# Reading the interface between a minibinder and a peroxiredoxin

The surface covered on this target, a thioredoxin-dependent peroxiredoxin from Gammaproteobacteria, was formed by two mostly helical stretches far apart in sequence. Both mixed nonpolar side chains with acidic ones, and a 63-residue minibinder laid two helices across them. All structures and changes in binding described here were computed, and none was checked by experiment.

Target sequence: MSLQDQIAEYKAAFVKKAPLEVQELMQQVTKNLTETGIVDKAPKVSEKLPAFSLPNQNGETVNLDDLLAKGPVVMTFYRGGWCPYCNLELKAYQDQLANIKAANATLVAITPELPDVSLSTAEKNALEFEVLSDVNSDYARSLGLVFSLADELRPIYLSFGIEIEKHNGEGQFDLPLAATFVIAQDGTVASAFVTADYTARQEPAEVVAALKTL

Starting binder: GAEEEAPRREKVRRGVPLIVEYARSKIRAGEMTEDRAYRLFRFIFGRYLSDAELRELVRRAAQ

Modelled complex:
Amino acid sequence: MSLQDQIAEYKAAFVKKAPLEVQELMQQVTKNLTETGIVDKAPKVSEKLPAFSLPNQNGETVNLDDLLAKGPVVMTFYRGGWCPYCNLELKAYQDQLANIKAANATLVAITPELPDVSLSTAEKNALEFEVLSDVNSDYARSLGLVFSLADELRPIYLSFGIEIEKHNGEGQFDLPLAATFVIAQDGTVASAFVTADYTARQEPAEVVAALKTL
Amino acid sequence: GAEEEAPRREKVRRGVPLIVEYARSKIRAGEMTEDRAYRLFRFIFGRYLSDAELRELVRRAAQ
């Protein structure tokens, strides 16, 4: 079952369970975000990405330049372990990890979650790749990928039992767009997927295909 | 438990003005009925507010 099939199944279940009024509010927020033009500001194919130095789930520093010295990098941004679409995506990347490694690439997932929360997400999904904590969203912001969780969604998230501040730190409501980049060894973007639709994710097999063209 | 419920209750209640204003704008635009506003409020706040309180929020949104 592809990631797209799993997402479609989850969305169908959500549509059946959630009140229409809540669904409409959430759709309006996604529409508003799309209309800001935020996606147009994200990195494009052939652009060079800035370096990063971020802690992984074990508190160890990971540097983009060190990864690129070894091979291409697949960089995927996710919102948090509280997000069901993110968990589906991370599991799908775990299923493709051997193919990514066979292409001499390193996969990193980047999240605004604190390192100990990132460790919980990695353990929950049995992830064997680096999960990097972009605390305060500084790296994602430098790429134009950051928005703040809309004010009207915050009480809805709380009613679902989602306390963003426990994941990201007190006062931290900034989230990255769903985005996946394939980065060549010279630091340039070879493939880019960026969306304001928080339910949309790139199929990891497409990422593997992009790596094979390098 | 009860200790986690109380802090969450207060944070959810702080969201009342935001959701009422959202509903107000939709009602004014003819895009939401008062009955649908009630259903929205009940979903978000129904564990923490009484039916009388929820209906008061509808009255506020309809103004």
């Amino acid at each position: 079952m592809s990631l797209q099939d799993q997402i479609a199944e989850y969305k169908a279940a959500f549509v059946k369970k959630a009140p229409l009024e809540v669904q409409e509010l959430m759709q309006q927020v996604t529409k508003n975000l799309t209309e800001t033009g935020i996606v147009d500001k994200a990195p494009k194919v052939s652009e060079k990405l800035p370096a990063f130095s971020l802690p992984n789930q074990n508190g160890e520093t990971v540097n983009l330049d060190d990864l690129l010295a070894k091979g291409p990098v697949v960089m995927t941004f996710y919102r948090g372990g509280w997000c069901p679409y993110c968990n589906l995506e991370l599991k799908a990347y775990q299923d493709q990890l051997a193919n990514i490694k066979a292409a001499n690439a390193t996969l990193v997932a980047i999240t605004p979650e604190l390192p100990d929360v990132s460790l919980s997400t990695a353990e929950k999904n049995a992830l064997e790749f680096e999960v990097l904590s972009d605390v305060n969203s500084d790296y994602a912001r430098s790429l134009g990928l950051v928005f703040s969780l809309a004010d009207e969604l915050r009480p809805i998230y709380l009613s679902f039992g989602i306390e963003i501040e426990k994941h990201n730190g007190e006062g931290q409501f900034d989230l990255p767009l769903a985005a996946t980049f394939v980065i060549a060894q010279d630091g340039t973007v070879a493939s880019a997927f960026v969306t304001a639709d928080y339910t949309a994710r790139q199929e990891p097999a497409e990422v593997v295909a992009a790596l094979k063209t390098l | 438990g009860a200790e986690e419920e109380a802090p969450r209750r207060e944070k959810v209640r702080r969201g009342v003005p935001l959701i009422v204003e959202y509903a107000r704008s939709k009602i004014r635009a003819g895009e939401m009925t008062e009955d649908r506003a009630y259903r929205l409020f009940r979903f978000i706040f129904g564990r923490y507010l009484s039916d009388a309180e929820l209906r008061e929020l509808v009255r506020r949104a309809a103004q």

Each round made one or two swaps in the incumbent, the best binder so far.

## Both helices and the target's nonpolar patch

In round 1, the I44A variant was probably a far stronger binder than the start, and it became the incumbent. On helix 2, isoleucine had rested against target P155 and I156, which alanine only grazed. However, binder F43 gained contact with target I156 and a backbone hydrogen bond to S159, while binder F45 reached target P155. The smaller side chain may have let its neighbours settle closer.

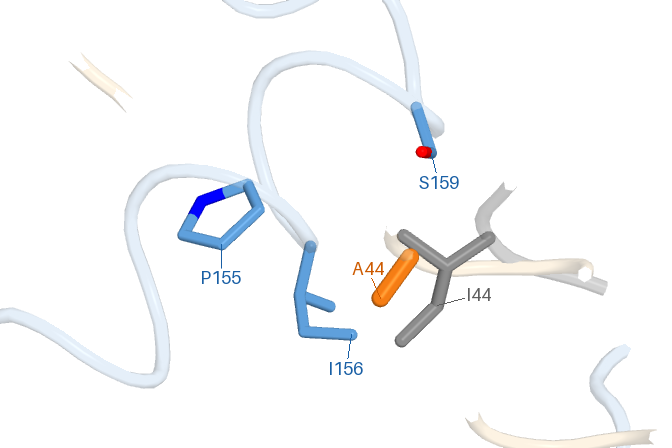
I44A beside target P155, I156 and S159, with the old side chain gray, the new one orange and target residues blue. Each close-up shows one of several predicted models, with close polar atoms joined by dashes; the text follows the consensus of the predictions, so the two can differ.

Round 2 made two swaps, I19V and R36E, and the predicted outcome was a large decline. The binder shifted pose, with position 19 on helix 1 leaving target L25 and E152 for L158 and S159. On helix 2, R36 had formed salt bridges with target E21 and E24; glutamate found no steady partner, perhaps repelled by those acids.

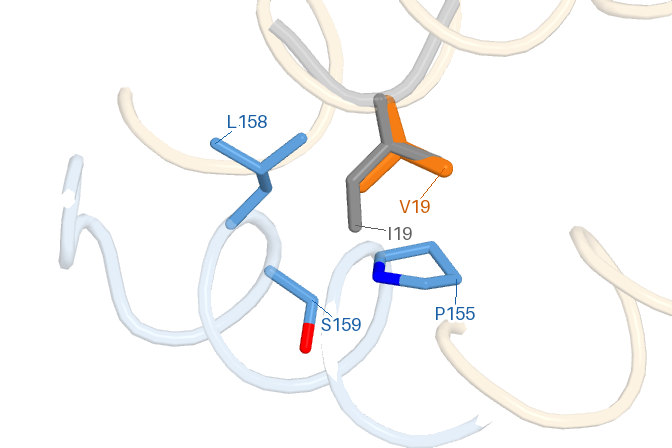
I19V near target P155, L158 and S159, with the old binder laid onto the new pose.

In round 3, G15R with F43W was predicted to leave a much poorer binder. Binder G15 had skimmed target D151 and E152, while F43 had nestled among target P19, V22, I156, S159 and F160. The variant could not be placed reliably, so crowding by either larger residue remained a guess.

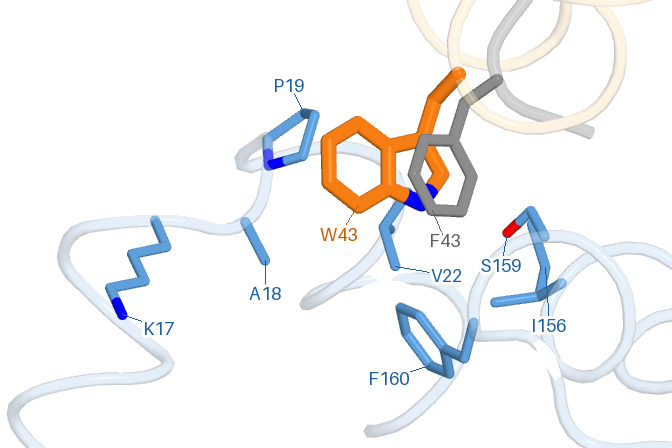
F43W among target P19, V22, I156 and F160.

Carrying Y22V and F43W, the round 4 binder was probably far weaker than the incumbent. Binder Y22 had lain against target L25 and Q28, and again no dependable pose emerged. The recurring tryptophan drew suspicion, although it was never tested alone.

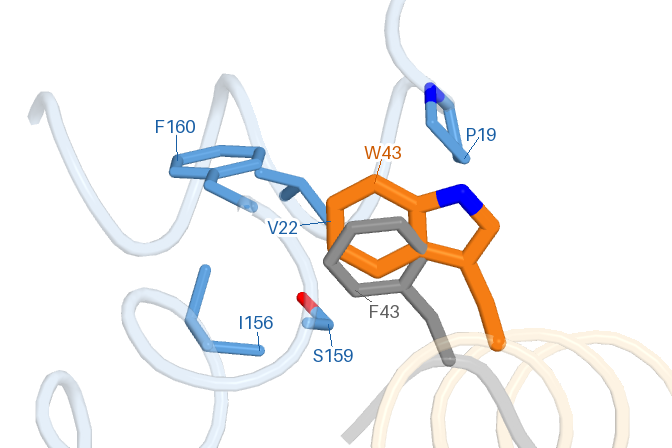
F43W with target P19, V22, I156, S159 and F160.

## Along the acidic edges

Given R14L and R39L, the round 5 variant was expected to fall short of the incumbent. The arginines had formed salt bridges with target D151 and E21, respectively, and the leucines hardly reached either acid. Losing one or both charge pairs plausibly explained the decline.

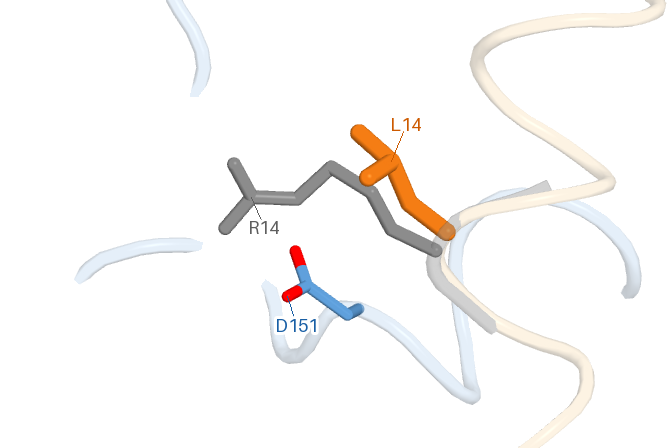
R14L beside target D151.

Round 6 examined I19W with R39H, and modelled binding was greatly diminished. Binder I19 had touched target L25 and E152, and R39 had paired with target E21. Tryptophan is much bulkier and histidine mostly uncharged, but without a trustworthy pose neither could be singled out.

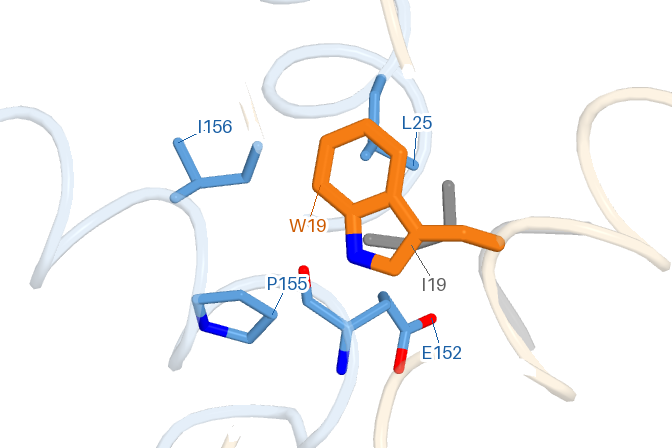
I19W near target L25, E152, P155 and I156, with the variant laid onto the earlier design's pose.

In round 7, the variant with P7R and L18H was probably stronger than the incumbent, and both swaps were kept. Binder position 7 had no steady target contact before or after, and H18 lay against target D151 and E152 as leucine had. Elsewhere, binder E4 gained a salt bridge to target K166. Polar histidine may have suited the acids better, or removing proline may have steadied helix 1.

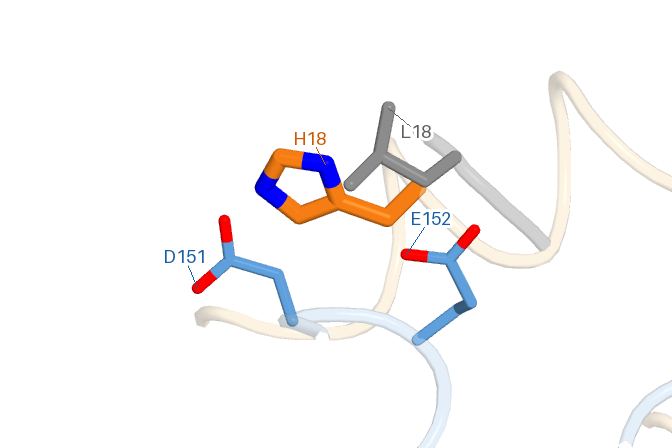
L18H against target D151 and E152.

## Helix 2 and its neighbours on helix 1

Round 8 introduced R8Q and F43L, and the computed outcome was a decline. Binder position 8 traded a salt bridge with target E163 for a hydrogen bond. Leucine at 43 kept only target P19 from the patch that phenylalanine had covered, suggesting that it could not stand in for the broad ring.

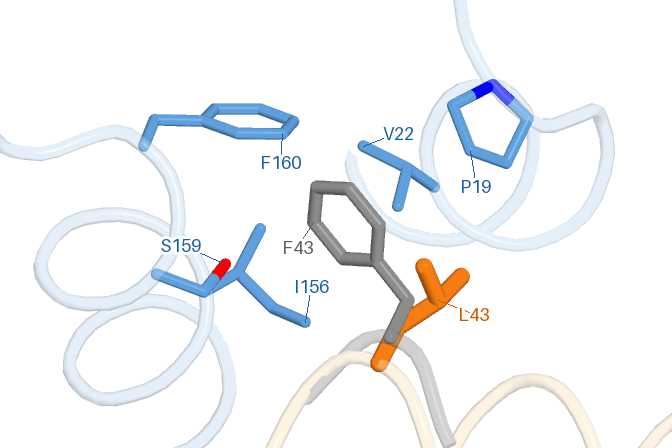
F43L among target P19, V22, I156, S159 and F160.

In round 9, R36M with F43D was predicted to make a far poorer binder. No reliable pose was found. Methionine could not reproduce arginine's salt bridges to target E21 and E24, and aspartate offered a charge to the largely nonpolar patch around target F160, where burying it would presumably be costly.

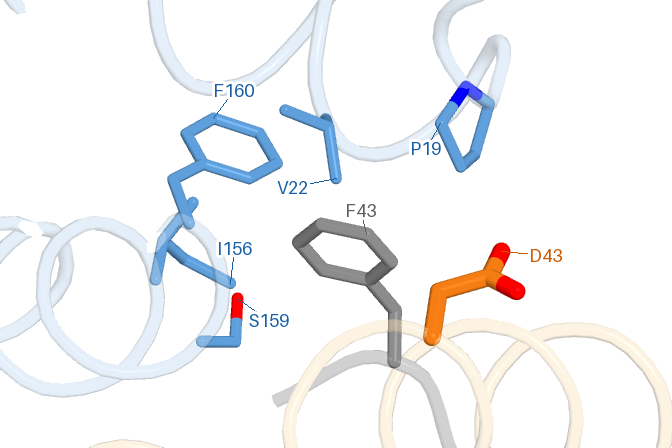
F43D beside target P19, V22, I156, S159 and F160.

With G15I and R39N, the round 10 binder was probably weaker than the incumbent. Isoleucine leaned on target R154 and P155, where glycine had only brushed P155. Asparagine still touched target E21 but lacked the salt bridge, a loss that the added packing may not have repaid.

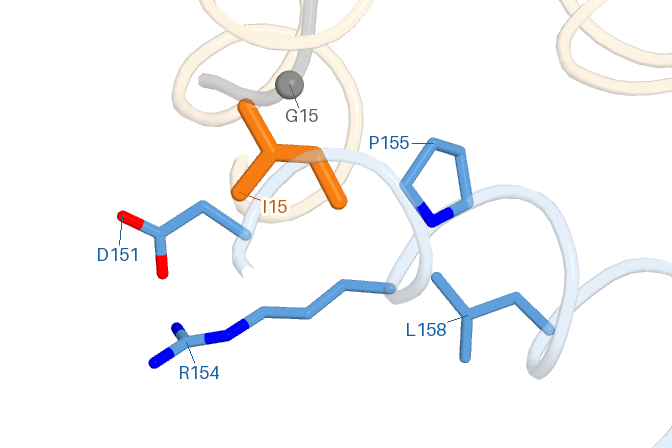
G15I near target D151, R154, P155 and L158.

Given R39N and A44V, the round 11 variant was expected to roughly equal the incumbent, which stayed. The bridge from binder position 39 to target E21 vanished again, but valine met target P155 and made a backbone hydrogen bond to S159. Valine seemed small enough to fit, and may have offset the loss.

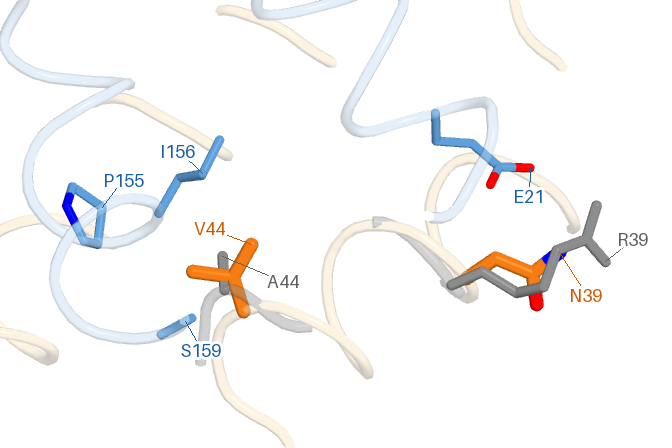
A44V and R39N with target E21, P155, I156 and S159.

Round 12 examined A44N alone, and predicted binding was sharply diminished. Like alanine, asparagine scarcely met target P155, I156 and S159, but binder I19 and F43 both lost contact with target I156. These modest changes hardly explained so large a drop; a polar amide may have been stranded in nonpolar surroundings.

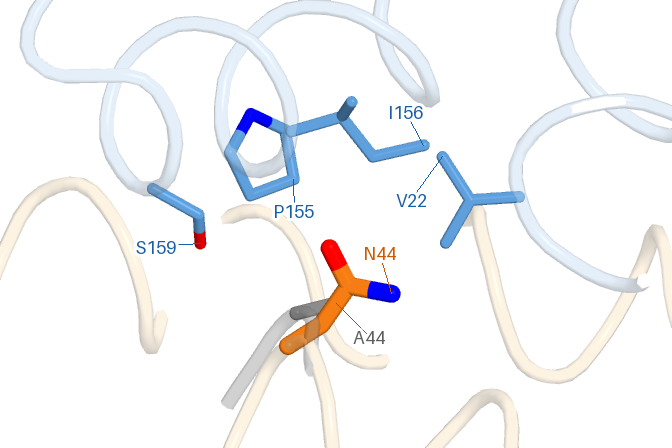
A44N near target V22, P155, I156 and S159.

In round 13, the variant with G15M and R36S was probably about as good a binder as the incumbent, and was not kept. Methionine spread over target R154, P155 and L158, well beyond glycine's reach. Serine replaced the salt bridges to target E21 and E24 with a hydrogen bond to E21. Either the effects cancelled or both were small.

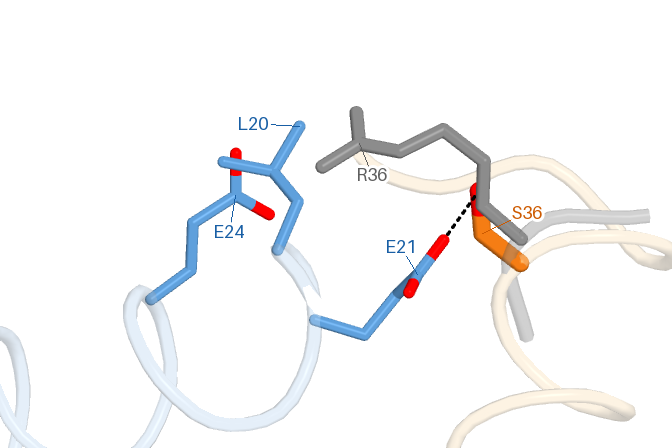
R36S beside target L20, E21 and E24.

Round 14 brought L40R and F43Y, and the modelled outcome was a steep decline. Binder L40 had sat against target E21 and V22, next to the patch under binder F43. The variant had no credible pose, though a new charge and a new hydroxyl could each have been awkward to bury there.

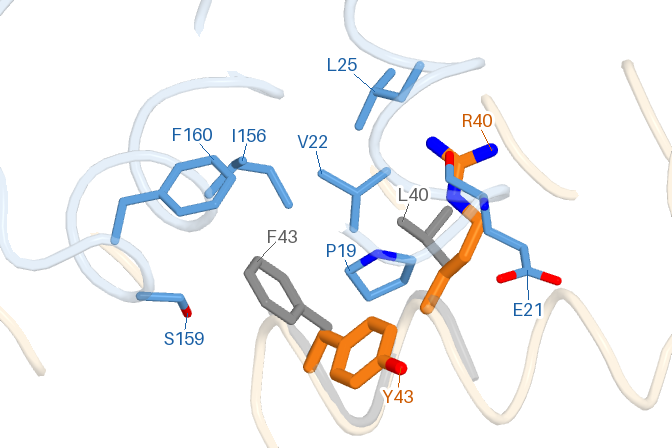
F43Y and L40R near target P19, E21, V22 and F160, with the variant laid onto the earlier design's pose.

In round 15, A44L with F45V was predicted to leave a much poorer binder. Leucine pressed on target V22 and I156, where alanine had made little contact, while valine lost phenylalanine's hold on target P155. Renewed crowding at binder position 44 would have echoed round 1, but the missing ring could also have mattered.

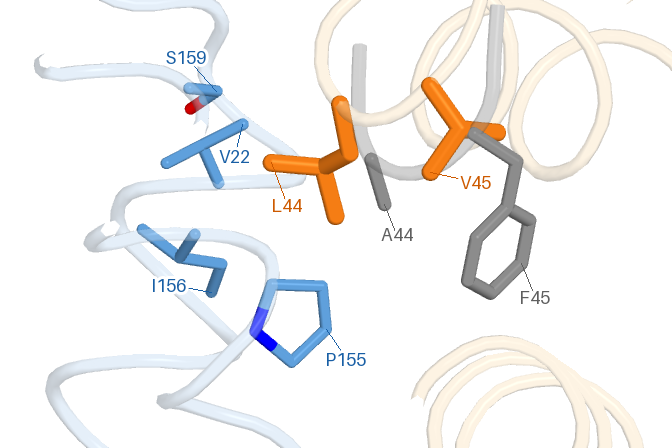
A44L and F45V with target V22, P155, I156 and S159.

## Opposite target E152 and E21

Carrying V12T and I19V, the round 16 binder was probably stronger than the incumbent, and replaced it. Threonine, like valine before it, only grazed target P155 and L158. Binder V19 kept target E152 but gave up P155 and I156. Meanwhile, binder R8 exchanged its salt bridge with target E163 for a hydrogen bond to the backbone of target L158, and binder K11 gained a bridge to target E170. Helix 1 may have reseated slightly. The result also hinted that R36E had been the trouble in round 2, although the background differed.

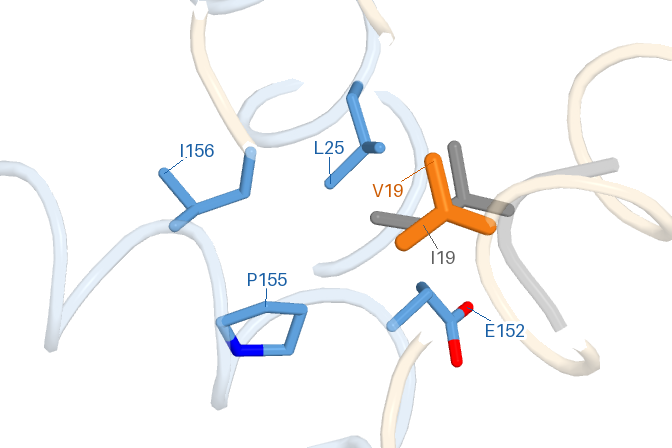
I19V near target L25, E152, P155 and I156.

Given H18F, the round 17 variant was expected to roughly match the incumbent, so histidine stayed. Both rings lay against target D151 and E152, suggesting that this contact did not require a polar side chain.

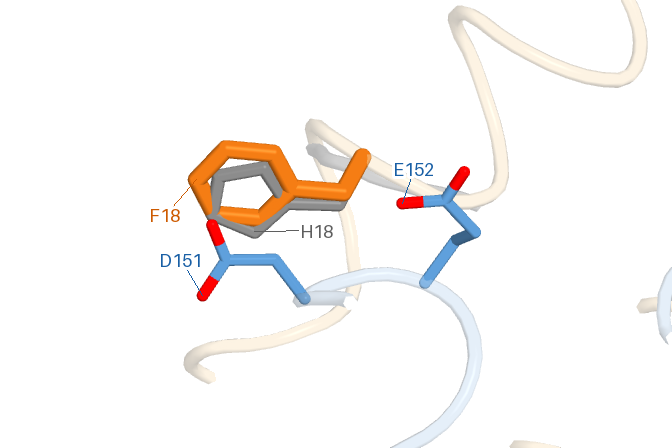
H18F against target D151 and E152.

Round 18 examined R36V, and computed binding was essentially unaffected, so arginine stayed. Valine still touched target E21 but lost the contact with L20 and the salt bridges to E21 and E24. Those bridges apparently added little, perhaps because water competed for the charges.

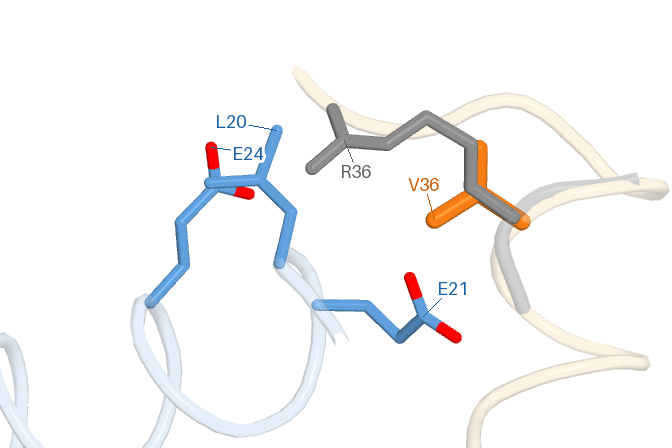
R36V beside target L20, E21 and E24.

## The whole interface

The best design overall came from round 16 and carried P7R, V12T, L18H, I19V and I44A. It was predicted to bind far better than the start, with a confidently modelled interface.

Final binder: GAEEEARRREKTRRGVPHVVEYARSKIRAGEMTEDRAYRLFRFAFGRYLSDAELRELVRRAAQ

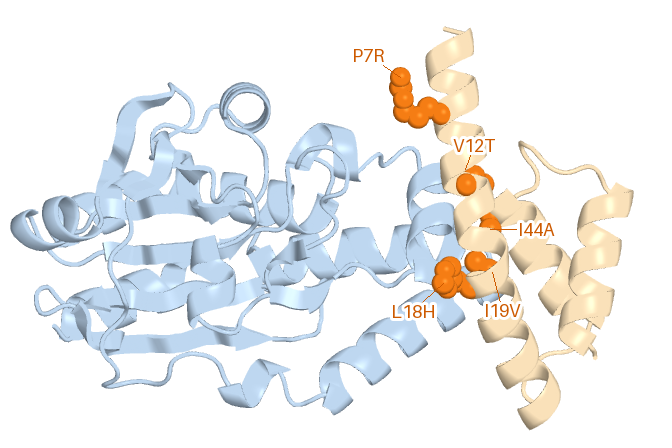
The final complex, with the target pale blue, the binder pale orange and side chains that differ from the start as orange spheres.

Against this target, the predictions favored a nonpolar centre on binder helix 2: phenylalanine at 43, flanked by L40 and F45, with a small residue at 44. Alanine there was the only gain isolated by a single swap. On helix 1, the favored design had Y22 against target L25 and Q28, K11 paired with target acids, a ring at 18, and T12 together with V19. Binder R14 and R39 seemed worth keeping opposite target acids, though the evidence came from paired swaps, whereas position 36 needed no positive charge.

The predictions disfavored isoleucine or asparagine at binder position 44 and, with the uncertainty of paired swaps, leucine at 44, every tested replacement of F43, arginine at 40, tryptophan at 19 and an acid at 36.